# Side-chain substitutions in a nanobody directed at a DUF2262 protein

A surface that mixes exposed aromatic rings with charged side chains asks two things of a binder: it must cover the nonpolar groups, and it must leave the polar ones with partners or with water. The site examined here, on a DUF2262 domain-containing protein from Bacillota, posed this problem to a 112-residue nanobody. All structures were computed, and every change in binding reflects a prediction model's assessment of the interface rather than a measurement.

Target sequence, possibly one domain of the protein: MKKEELLTLWKGKNWENSIGGIYFVSHKFESELHFNFTGYTEEDISSIPYCFMEKLANEINVLDQKAHQIVKDKCSHASTETLDLTDVPLDHNNCNAAVASGYQVGNAPDNQFSFYAKDDNVSKLKLTNVIFDISGCYNVFSLGYYVGEFPAGELYFLVKFDDDFQPDSELIYEIY

Starting nanobody: EVQLVESGGGLVQAGGSLRLSCVASGITLEDSMVAWYRQPPGNERDWVATIVFNLEFYADSVKGRFTVSRDNAKNTLYLQMNSLEPEDTATYYCWDNDSGIWGQGTLVTVSS

Folding the sequences together gives this model.
Amino acid sequence: MKKEELLTLWKGKNWENSIGGIYFVSHKFESELHFNFTGYTEEDISSIPYCFMEKLANEINVLDQKAHQIVKDKCSHASTETLDLTDVPLDHNNCNAAVASGYQVGNAPDNQFSFYAKDDNVSKLKLTNVIFDISGCYNVFSLGYYVGEFPAGELYFLVKFDDDFQPDSELIYEIY
Amino acid sequence: EVQLVESGGGLVQAGGSLRLSCVASGITLEDSMVAWYRQPPGNERDWVATIVFNLEFYADSVKGRFTVSRDNAKNTLYLQMNSLEPEDTATYYCWDNDSGIWGQGTLVTVSS
């Protein structure tokens, strides 16, 4: 898929091509949607089929609803039990890595924390990112939802999707 | 206008317990990311605990001793503090993520 096609499809602006990957902001929707092609080169982008990205653009609202259901289910089924997964590393370079729901991540001494999940009120949570990681392949992507700012950085909830556009049942969170 | 009003601070002996309250107006706590911070005398403000949706987050220094909770009917955030130590002496602040508004604080003094 060519850069111009991708930007046209998503009304994309602010294209950045760096060692860390390719980034742009979509203005297709009322709120800004940030595209993160982490670790991708333009050659890697060119290998993505147009029909895949077109399907994603046509179905993004349905995928957002599926992702909200995953967040809602994990938040609603979480009990008062403490889940402390601060010693379980996130593997950003492995597209097969699974991350257990209800865990937290911190990579600095003051940033380690644990959390409990209760009943869900996630209707206010907005889709902010579409994330492709080169270690995860182009047909595996995540929808990202900004939660808020912590001392360690900004917390995002991620819901990973497969190439059939089915969500993983595990909720992932990252601090950037 | 968002307002956060803390209460429940006071003097307590080491090993004791206190419950802090933060009454909110101008926001609905059920829909908000809200947190407790504390500022020890002569030190910077430190994060203590956060509640967002049904998720509760704790700094390592208070894990297992402090519990953040929310009463949606009263629009009130709580911090239950157990097994208090002199190092917990601080002014405790309630904070709302979306508005960036702080409460005025409530002083907790833990004597040895």

Residues were numbered sequentially along each chain, not by an antibody scheme. At the start, the binder's CDR2 lay along target residues 114 to 118, with backbone hydrogen bonds from binder positions 54, 56 and 58. Each round introduced substitutions into the best design so far, termed the template.

## Round 1

With phenylalanine 53 to tyrosine and glutamate 56 to phenylalanine in CDR2, and asparagine 97 to glutamate in CDR3, the target was predicted to be engaged better than by the template. Binder Tyr53 kept the contact with target Leu125 and exchanged Asn121 for Lys124. Binder Glu97 retained a hydrogen bond to the backbone of target Glu149 and, despite their like charges, reached far enough to add one to target Tyr146.

Position 56 gave up its backbone bond to target Tyr116 and its salt bridge with Lys118, leaving no stable contact. The gains presumably outweighed these losses, although no single substitution could be credited. All three were carried forward.

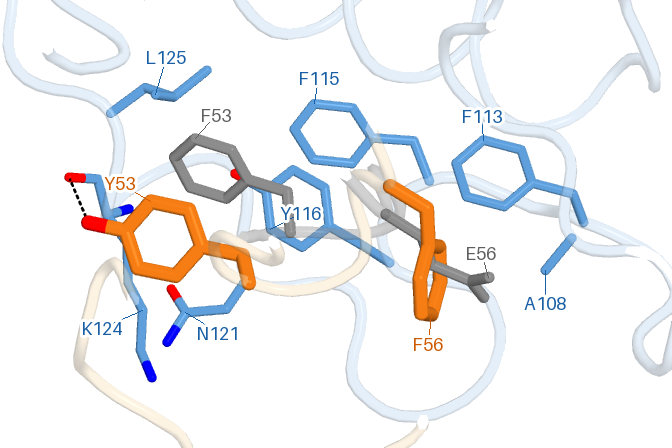
Glutamate 56 to phenylalanine and phenylalanine 53 to tyrosine near target Tyr116, Lys124 and Leu125, with old side chains in gray, new ones in orange and target residues in blue. The close-ups each come from a single predicted structure, whose polar contacts are dashed; the text follows the consensus of the predictions, so the two can differ.

## Round 2

The complex bearing tyrosine 53 to leucine and phenylalanine 57 to arginine was predicted to be far looser than the template's, and no reliable binding mode emerged. Binder Phe57, in CDR2, had rested against target Val147, Phe150 and Leu155, a nonpolar patch likely to suit a charged arginine poorly. The loss of the ring beside target Lys124 and Leu125 may also have contributed. The template was retained.

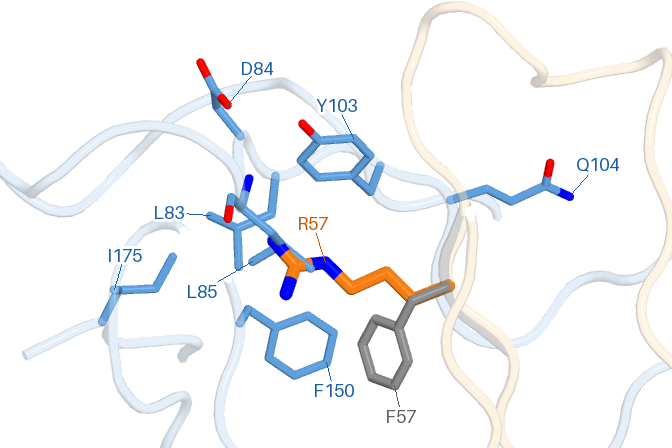
Phenylalanine 57 to arginine, laid onto the template's pose, with target Asp84, Tyr103 and Phe150.

## Round 3

Glutamate 30 to serine in CDR1, applied with phenylalanine 57 to methionine, yielded a much looser predicted binder whose placement was uncertain. Binder Glu30 had only grazed target Lys124, so suspicion fell mainly on position 57. Methionine is nonpolar, but its flexible chain may not have replaced a flat, rigid ring against target Phe150. Neither substitution was kept.

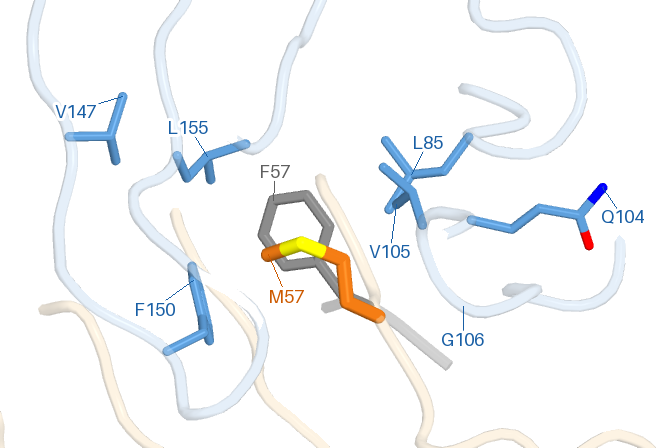
Phenylalanine 57 to methionine, with target Val147, Phe150 and Leu155.

## Round 4

For the leucine 55 to phenylalanine variant, predicted binding deteriorated. In CDR2, binder Leu55 had packed against target Phe115 and Phe157. The ring kept both and also reached target Val71, Cys75 and Leu125, but the binder shifted on the target. The larger side chain probably fitted only at some cost to the rest of the interface, so touching more residues brought no benefit. Leucine was retained.

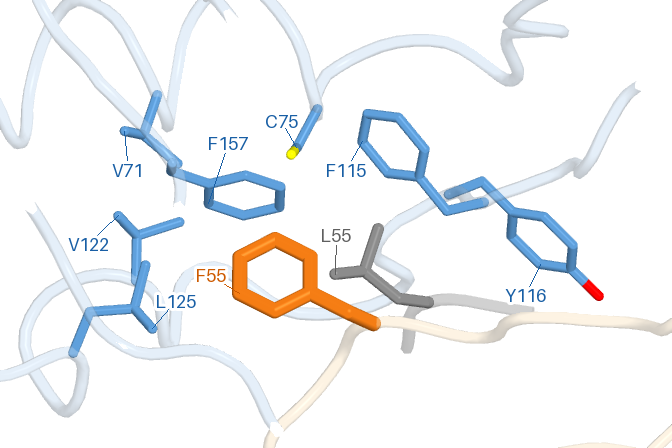
Leucine 55 to phenylalanine among target Val71, Cys75, Phe115, Leu125 and Phe157.

## Round 5

With phenylalanine 56 to glycine and phenylalanine 57 to tyrosine in place, the target was modelled as engaged far worse than by the template, in no dependable orientation. Binder Phe56 had no stable contact to lose, but glycine could have made the CDR2 backbone too flexible. Tyrosine at 57 would have brought a hydroxyl to the target's nonpolar Val147, Phe150 and Leu155. The two effects could not be separated, and the template stood.

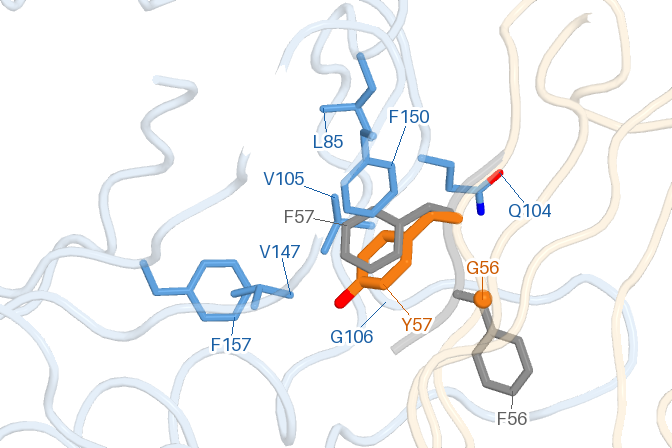
Phenylalanine 57 to tyrosine and phenylalanine 56 to glycine, laid onto the template's pose, with target Val147, Phe150 and Phe157.

## Round 6

The complex bearing tyrosine 58 to phenylalanine and alanine 59 to asparagine, both in CDR2, was predicted to be tighter than the template's. Neither position had held a stable contact in the template. Binder Phe58 now formed a backbone hydrogen bond with target Ser114 and packed against Tyr116, while binder Asn59 just brushed target Gln112. Nearby, binder Asn54 regained its backbone bond to target Lys118, and binder Leu55 reached target Val122.

Restored pairing along the target strand was a plausible source of the gain. However, Tyr58 had made the same contacts in the starting design, so removing the hydroxyl was not necessarily the cause. Both substitutions were carried forward.

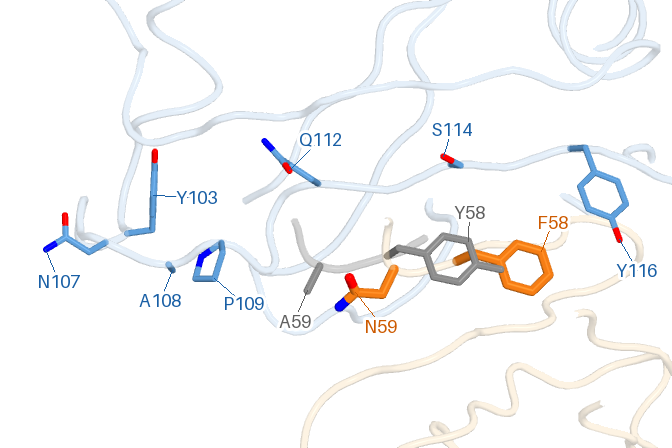
Tyrosine 58 to phenylalanine and alanine 59 to asparagine beside target Gln112, Ser114 and Tyr116.

## Round 7

Leucine 55 to valine, phenylalanine 56 to methionine and phenylalanine 58 to tyrosine together yielded a far looser predicted binder that could not be placed with confidence. In the current template, binder Leu55 touched target Ala117, Val122 and Leu125, which the shorter valine might not reach. Binder Phe56 now bonded to the backbone of target Tyr116 and lay against Tyr116 and Lys118, with binder Phe58 also on Tyr116. Altering all three may have unsettled the strand pairing, and none was kept.

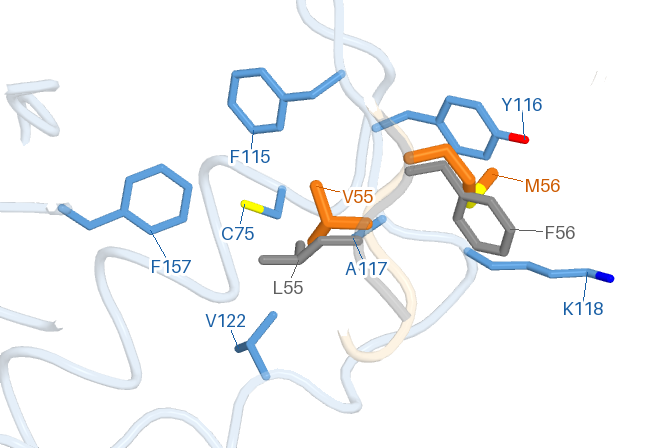
Leucine 55 to valine and phenylalanine 56 to methionine, laid onto the template's pose, with target Tyr116, Ala117, Lys118 and Val122.

## Round 8

For the variant with tyrosine 53 to phenylalanine and phenylalanine 56 to proline, predicted binding deteriorated sharply, leaving no credible pose. Proline lacks an amide hydrogen and restricts the backbone, so it probably disrupted the pairing of binder position 56 with target Tyr116. Phenylalanine at 53, beside target Leu125, had been accommodated in the starting design and seemed the lesser suspect. The template was unchanged.

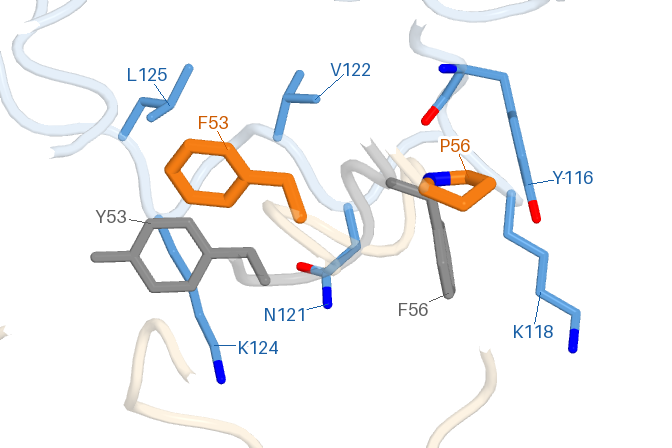
Tyrosine 53 to phenylalanine and phenylalanine 56 to proline, laid onto the template's pose, with target Tyr116, Lys118, Lys124 and Leu125.

## Round 9

With aspartate 31 to leucine in CDR1, the target was predicted to be engaged far worse than by the template, and the binder's position became uncertain. Binder Asp31 had formed a salt bridge with target Lys124, which leucine could not supply. This lone substitution accounted for the decline, although the cause could have been the lost charge or a nonpolar group disturbing a polar part of the loop. Aspartate was retained.

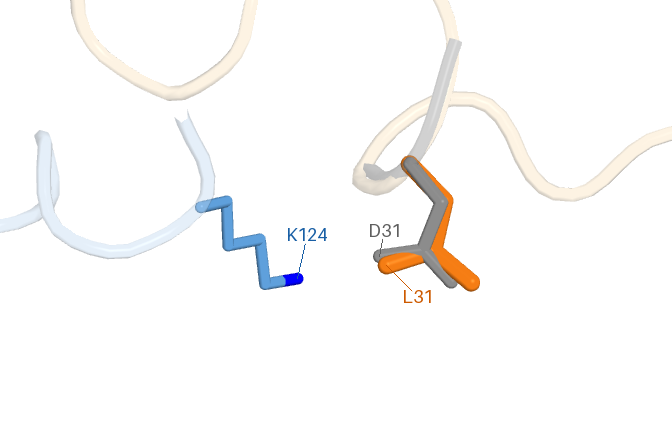
Aspartate 31 to leucine, laid onto the template's pose, with target Lys124.

## Round 10

The complex bearing asparagine 54 to tyrosine and glutamate 97 to asparagine was expected to be looser than the template's. Binder Tyr54 preserved the backbone bond to target Lys118 and the contact with Asn121, but lost the hydrogen bond to Asp119. The shorter Asn97 only skimmed target Tyr146 and Glu149, where glutamate had bonded to the side chain of the first and the backbone of the second. Relief of the like-charge contact with target Glu149 apparently did not repay these losses, and neither substitution was kept.

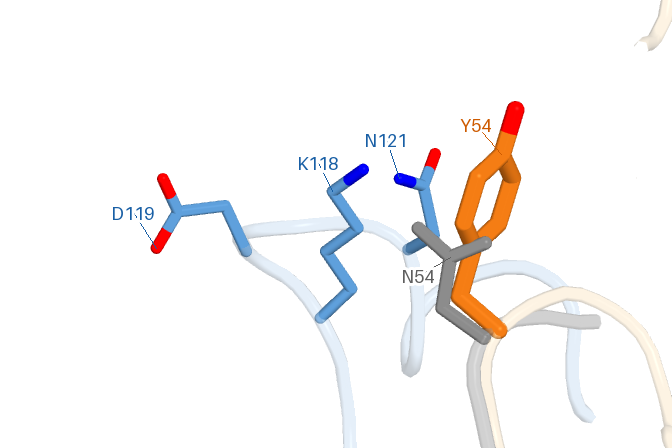
Asparagine 54 to tyrosine beside target Lys118, Asp119 and Asn121.

## Round 11

Threonine 50 to aspartate, applied with tyrosine 53 to phenylalanine, yielded a much looser predicted binder with no well-defined orientation. Binder Thr50, in CDR2, had packed against target Phe150, and a carboxylate there would probably have shed water without gaining a partner. A contribution from the hydroxyl lost near target Lys124 could not be excluded. The template was retained.

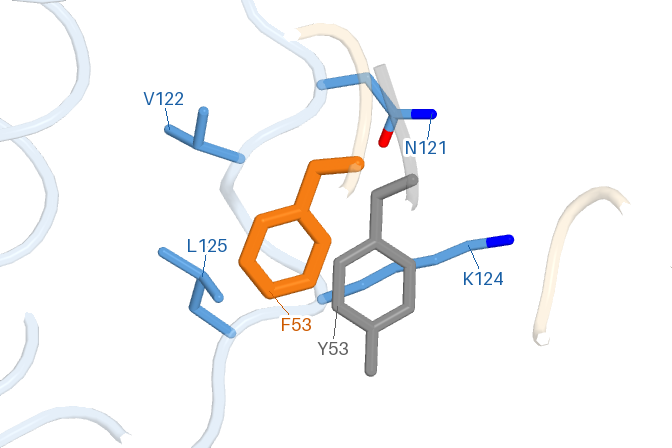
Tyrosine 53 to phenylalanine, laid onto the template's pose, with target Asn121, Lys124 and Leu125.

## Round 12

For the variant with leucine 55 to valine, phenylalanine 56 to glycine and phenylalanine 57 to serine, computed binding deteriorated severely, and no trustworthy pose remained. In this template, binder Phe57 sat among target Phe113, Phe115, Val147, Phe150, Leu155 and Phe157. A small, polar serine would have left that pocket largely empty, while the other two substitutions removed bulk facing target Ala117 and Tyr116. None was carried forward.

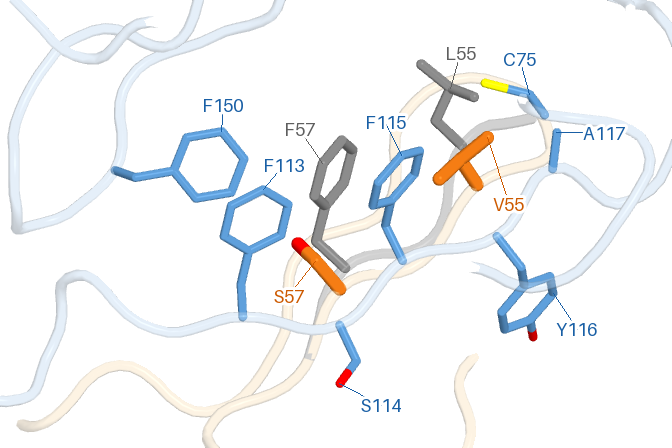
Leucine 55 to valine and phenylalanine 57 to serine, laid onto the template's pose, with target Phe113, Phe115, Ala117 and Phe150.

## Round 13

With tyrosine 53 to phenylalanine, phenylalanine 56 to lysine and phenylalanine 58 to tyrosine, the target was modelled as engaged far worse than by the template, without a convincing binding mode. The two aromatic exchanges restored starting residues. Lysine at binder position 56, however, removed a ring from target Tyr116 and put a positive charge near target Lys118. Repulsion was a plausible but untested explanation, and the template stood.

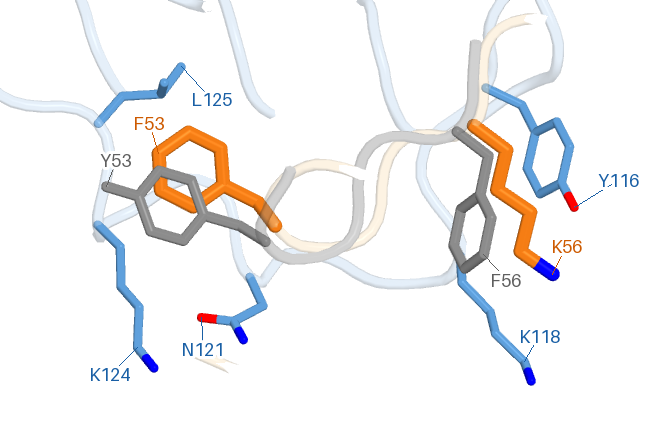
Tyrosine 53 to phenylalanine and phenylalanine 56 to lysine, laid onto the template's pose, with target Tyr116, Lys118 and Lys124.

## Round 14

The complex bearing glutamate 30 to arginine, phenylalanine 56 to tyrosine and phenylalanine 57 to serine was predicted to be far looser than the template's, and its geometry was unresolved. Binder Glu30 formed a salt bridge with target Lys124 in this template, and arginine would have turned attraction into repulsion. Serine at 57 again removed the ring from the target's pocket. Either could have masked the effect of the milder change at 56, and all were discarded.

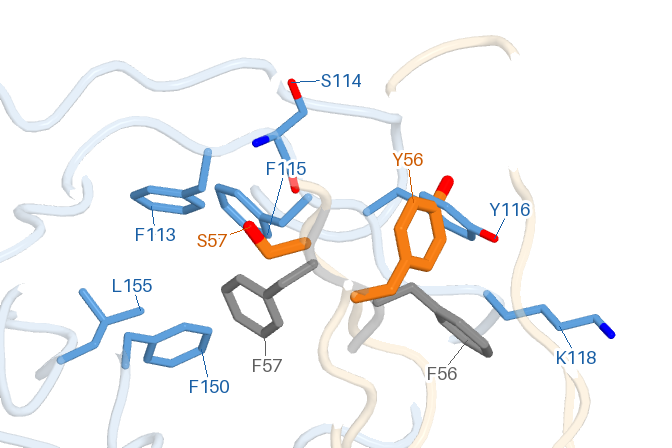
Phenylalanine 56 to tyrosine and phenylalanine 57 to serine, laid onto the template's pose, with target Phe115, Tyr116, Lys118 and Phe150.

## Round 15

Methionine 33 to proline, applied alone in CDR1, yielded a tighter predicted binder than the template. Local contacts did not explain this, since methionine had only grazed target Val147 and Gly148, and proline grazed only Val147. Proline may instead have stiffened or repositioned the loop. Binder Val52 gained contact with target Val147 and binder Lys63 with target Thr82, while binder Asp60 approached the like-charged target Asp84.

Binder Asn54 and Leu55 lost touch with target Asn121 and Val122, respectively. The salt bridge between binder Asp31 and target Lys124 also disappeared, suggesting that its loss was not the whole explanation for round 9. Proline was carried forward.

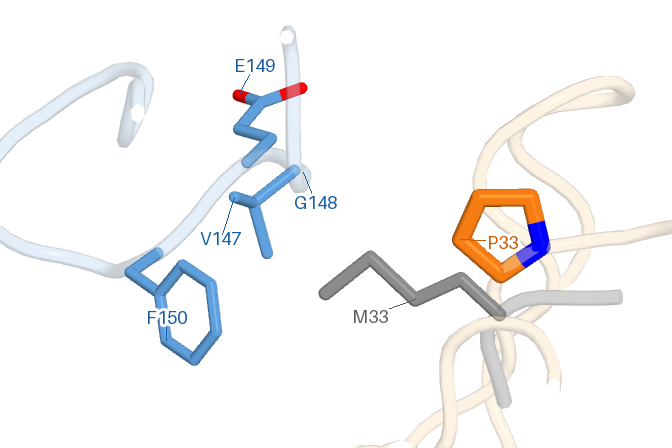
Methionine 33 to proline beside target Val147, Gly148, Glu149 and Phe150.

## Round 16

For the variant with phenylalanine 57 to tyrosine and phenylalanine 58 to asparagine, predicted binding deteriorated greatly, with no secure placement on the target. As in round 5, a hydroxyl at binder position 57 probably suited the target's nonpolar pocket poorly. Asparagine at 58 could in principle have kept the backbone bond to target Ser114, but offered no ring to cover Tyr116. Neither substitution was kept.

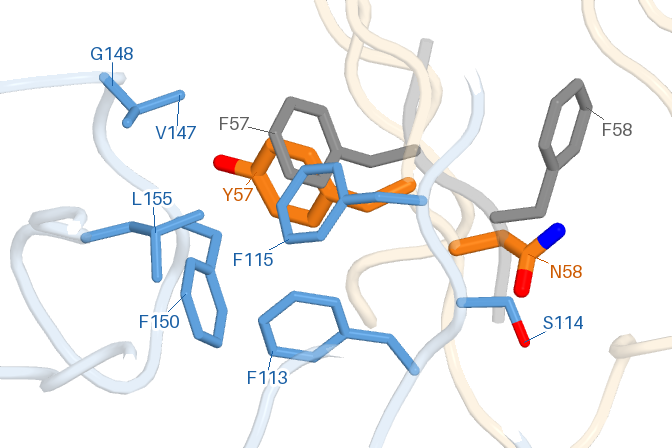
Phenylalanine 57 to tyrosine and phenylalanine 58 to asparagine, with target Ser114, Phe115, Phe150 and Leu155.

## The resulting design and the target's preferences

The best design was the round 15 variant, which differed from the starting nanobody by Pro33, Tyr53, Phe56, Phe58, Asn59 and Glu97. It was predicted to bind far better than the start, although its interface was modelled with only moderate confidence.

Final nanobody: EVQLVESGGGLVQAGGSLRLSCVASGITLEDSPVAWYRQPPGNERDWVATIVYNLFFFNDSVKGRFTVSRDNAKNTLYLQMNSLEPEDTATYYCWDEDSGIWGQGTLVTVSS

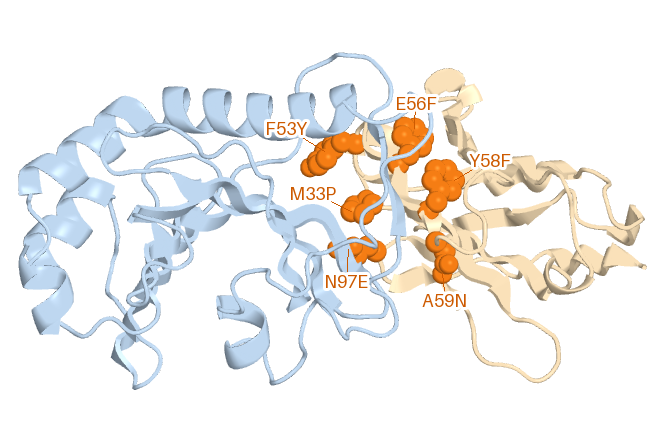
The whole final complex, with the target in pale blue, the binder in pale orange and side chains that differ from the start as orange spheres.

The predictions favored a CDR2 paired with the target strand, through backbone bonds from binder Asn54, Phe56 and Phe58 to target Lys118, Tyr116 and Ser114, with both rings covering Tyr116. Between them, binder Phe57 occupied the target's hydrophobic pocket, and binder Thr50 and framework Trp47 also packed against target Phe150. Every variant that replaced Phe57 was predicted to bind far worse, although each carried another substitution as well. At binder position 55, leucine was preferred to the bulkier phenylalanine.

Around this core, the predictions favored binder Tyr53 against target Lys124 and Leu125, acidic residues at binder positions 30 and 31 near that lysine, proline at 33, and a glutamate at 97 long enough to bond with target Tyr146. They argued against leucine at 31 and, less directly, against polar or charged groups at 57, a carboxylate at 50, glycine or proline at 56, and positive charges facing target Lys118 or Lys124.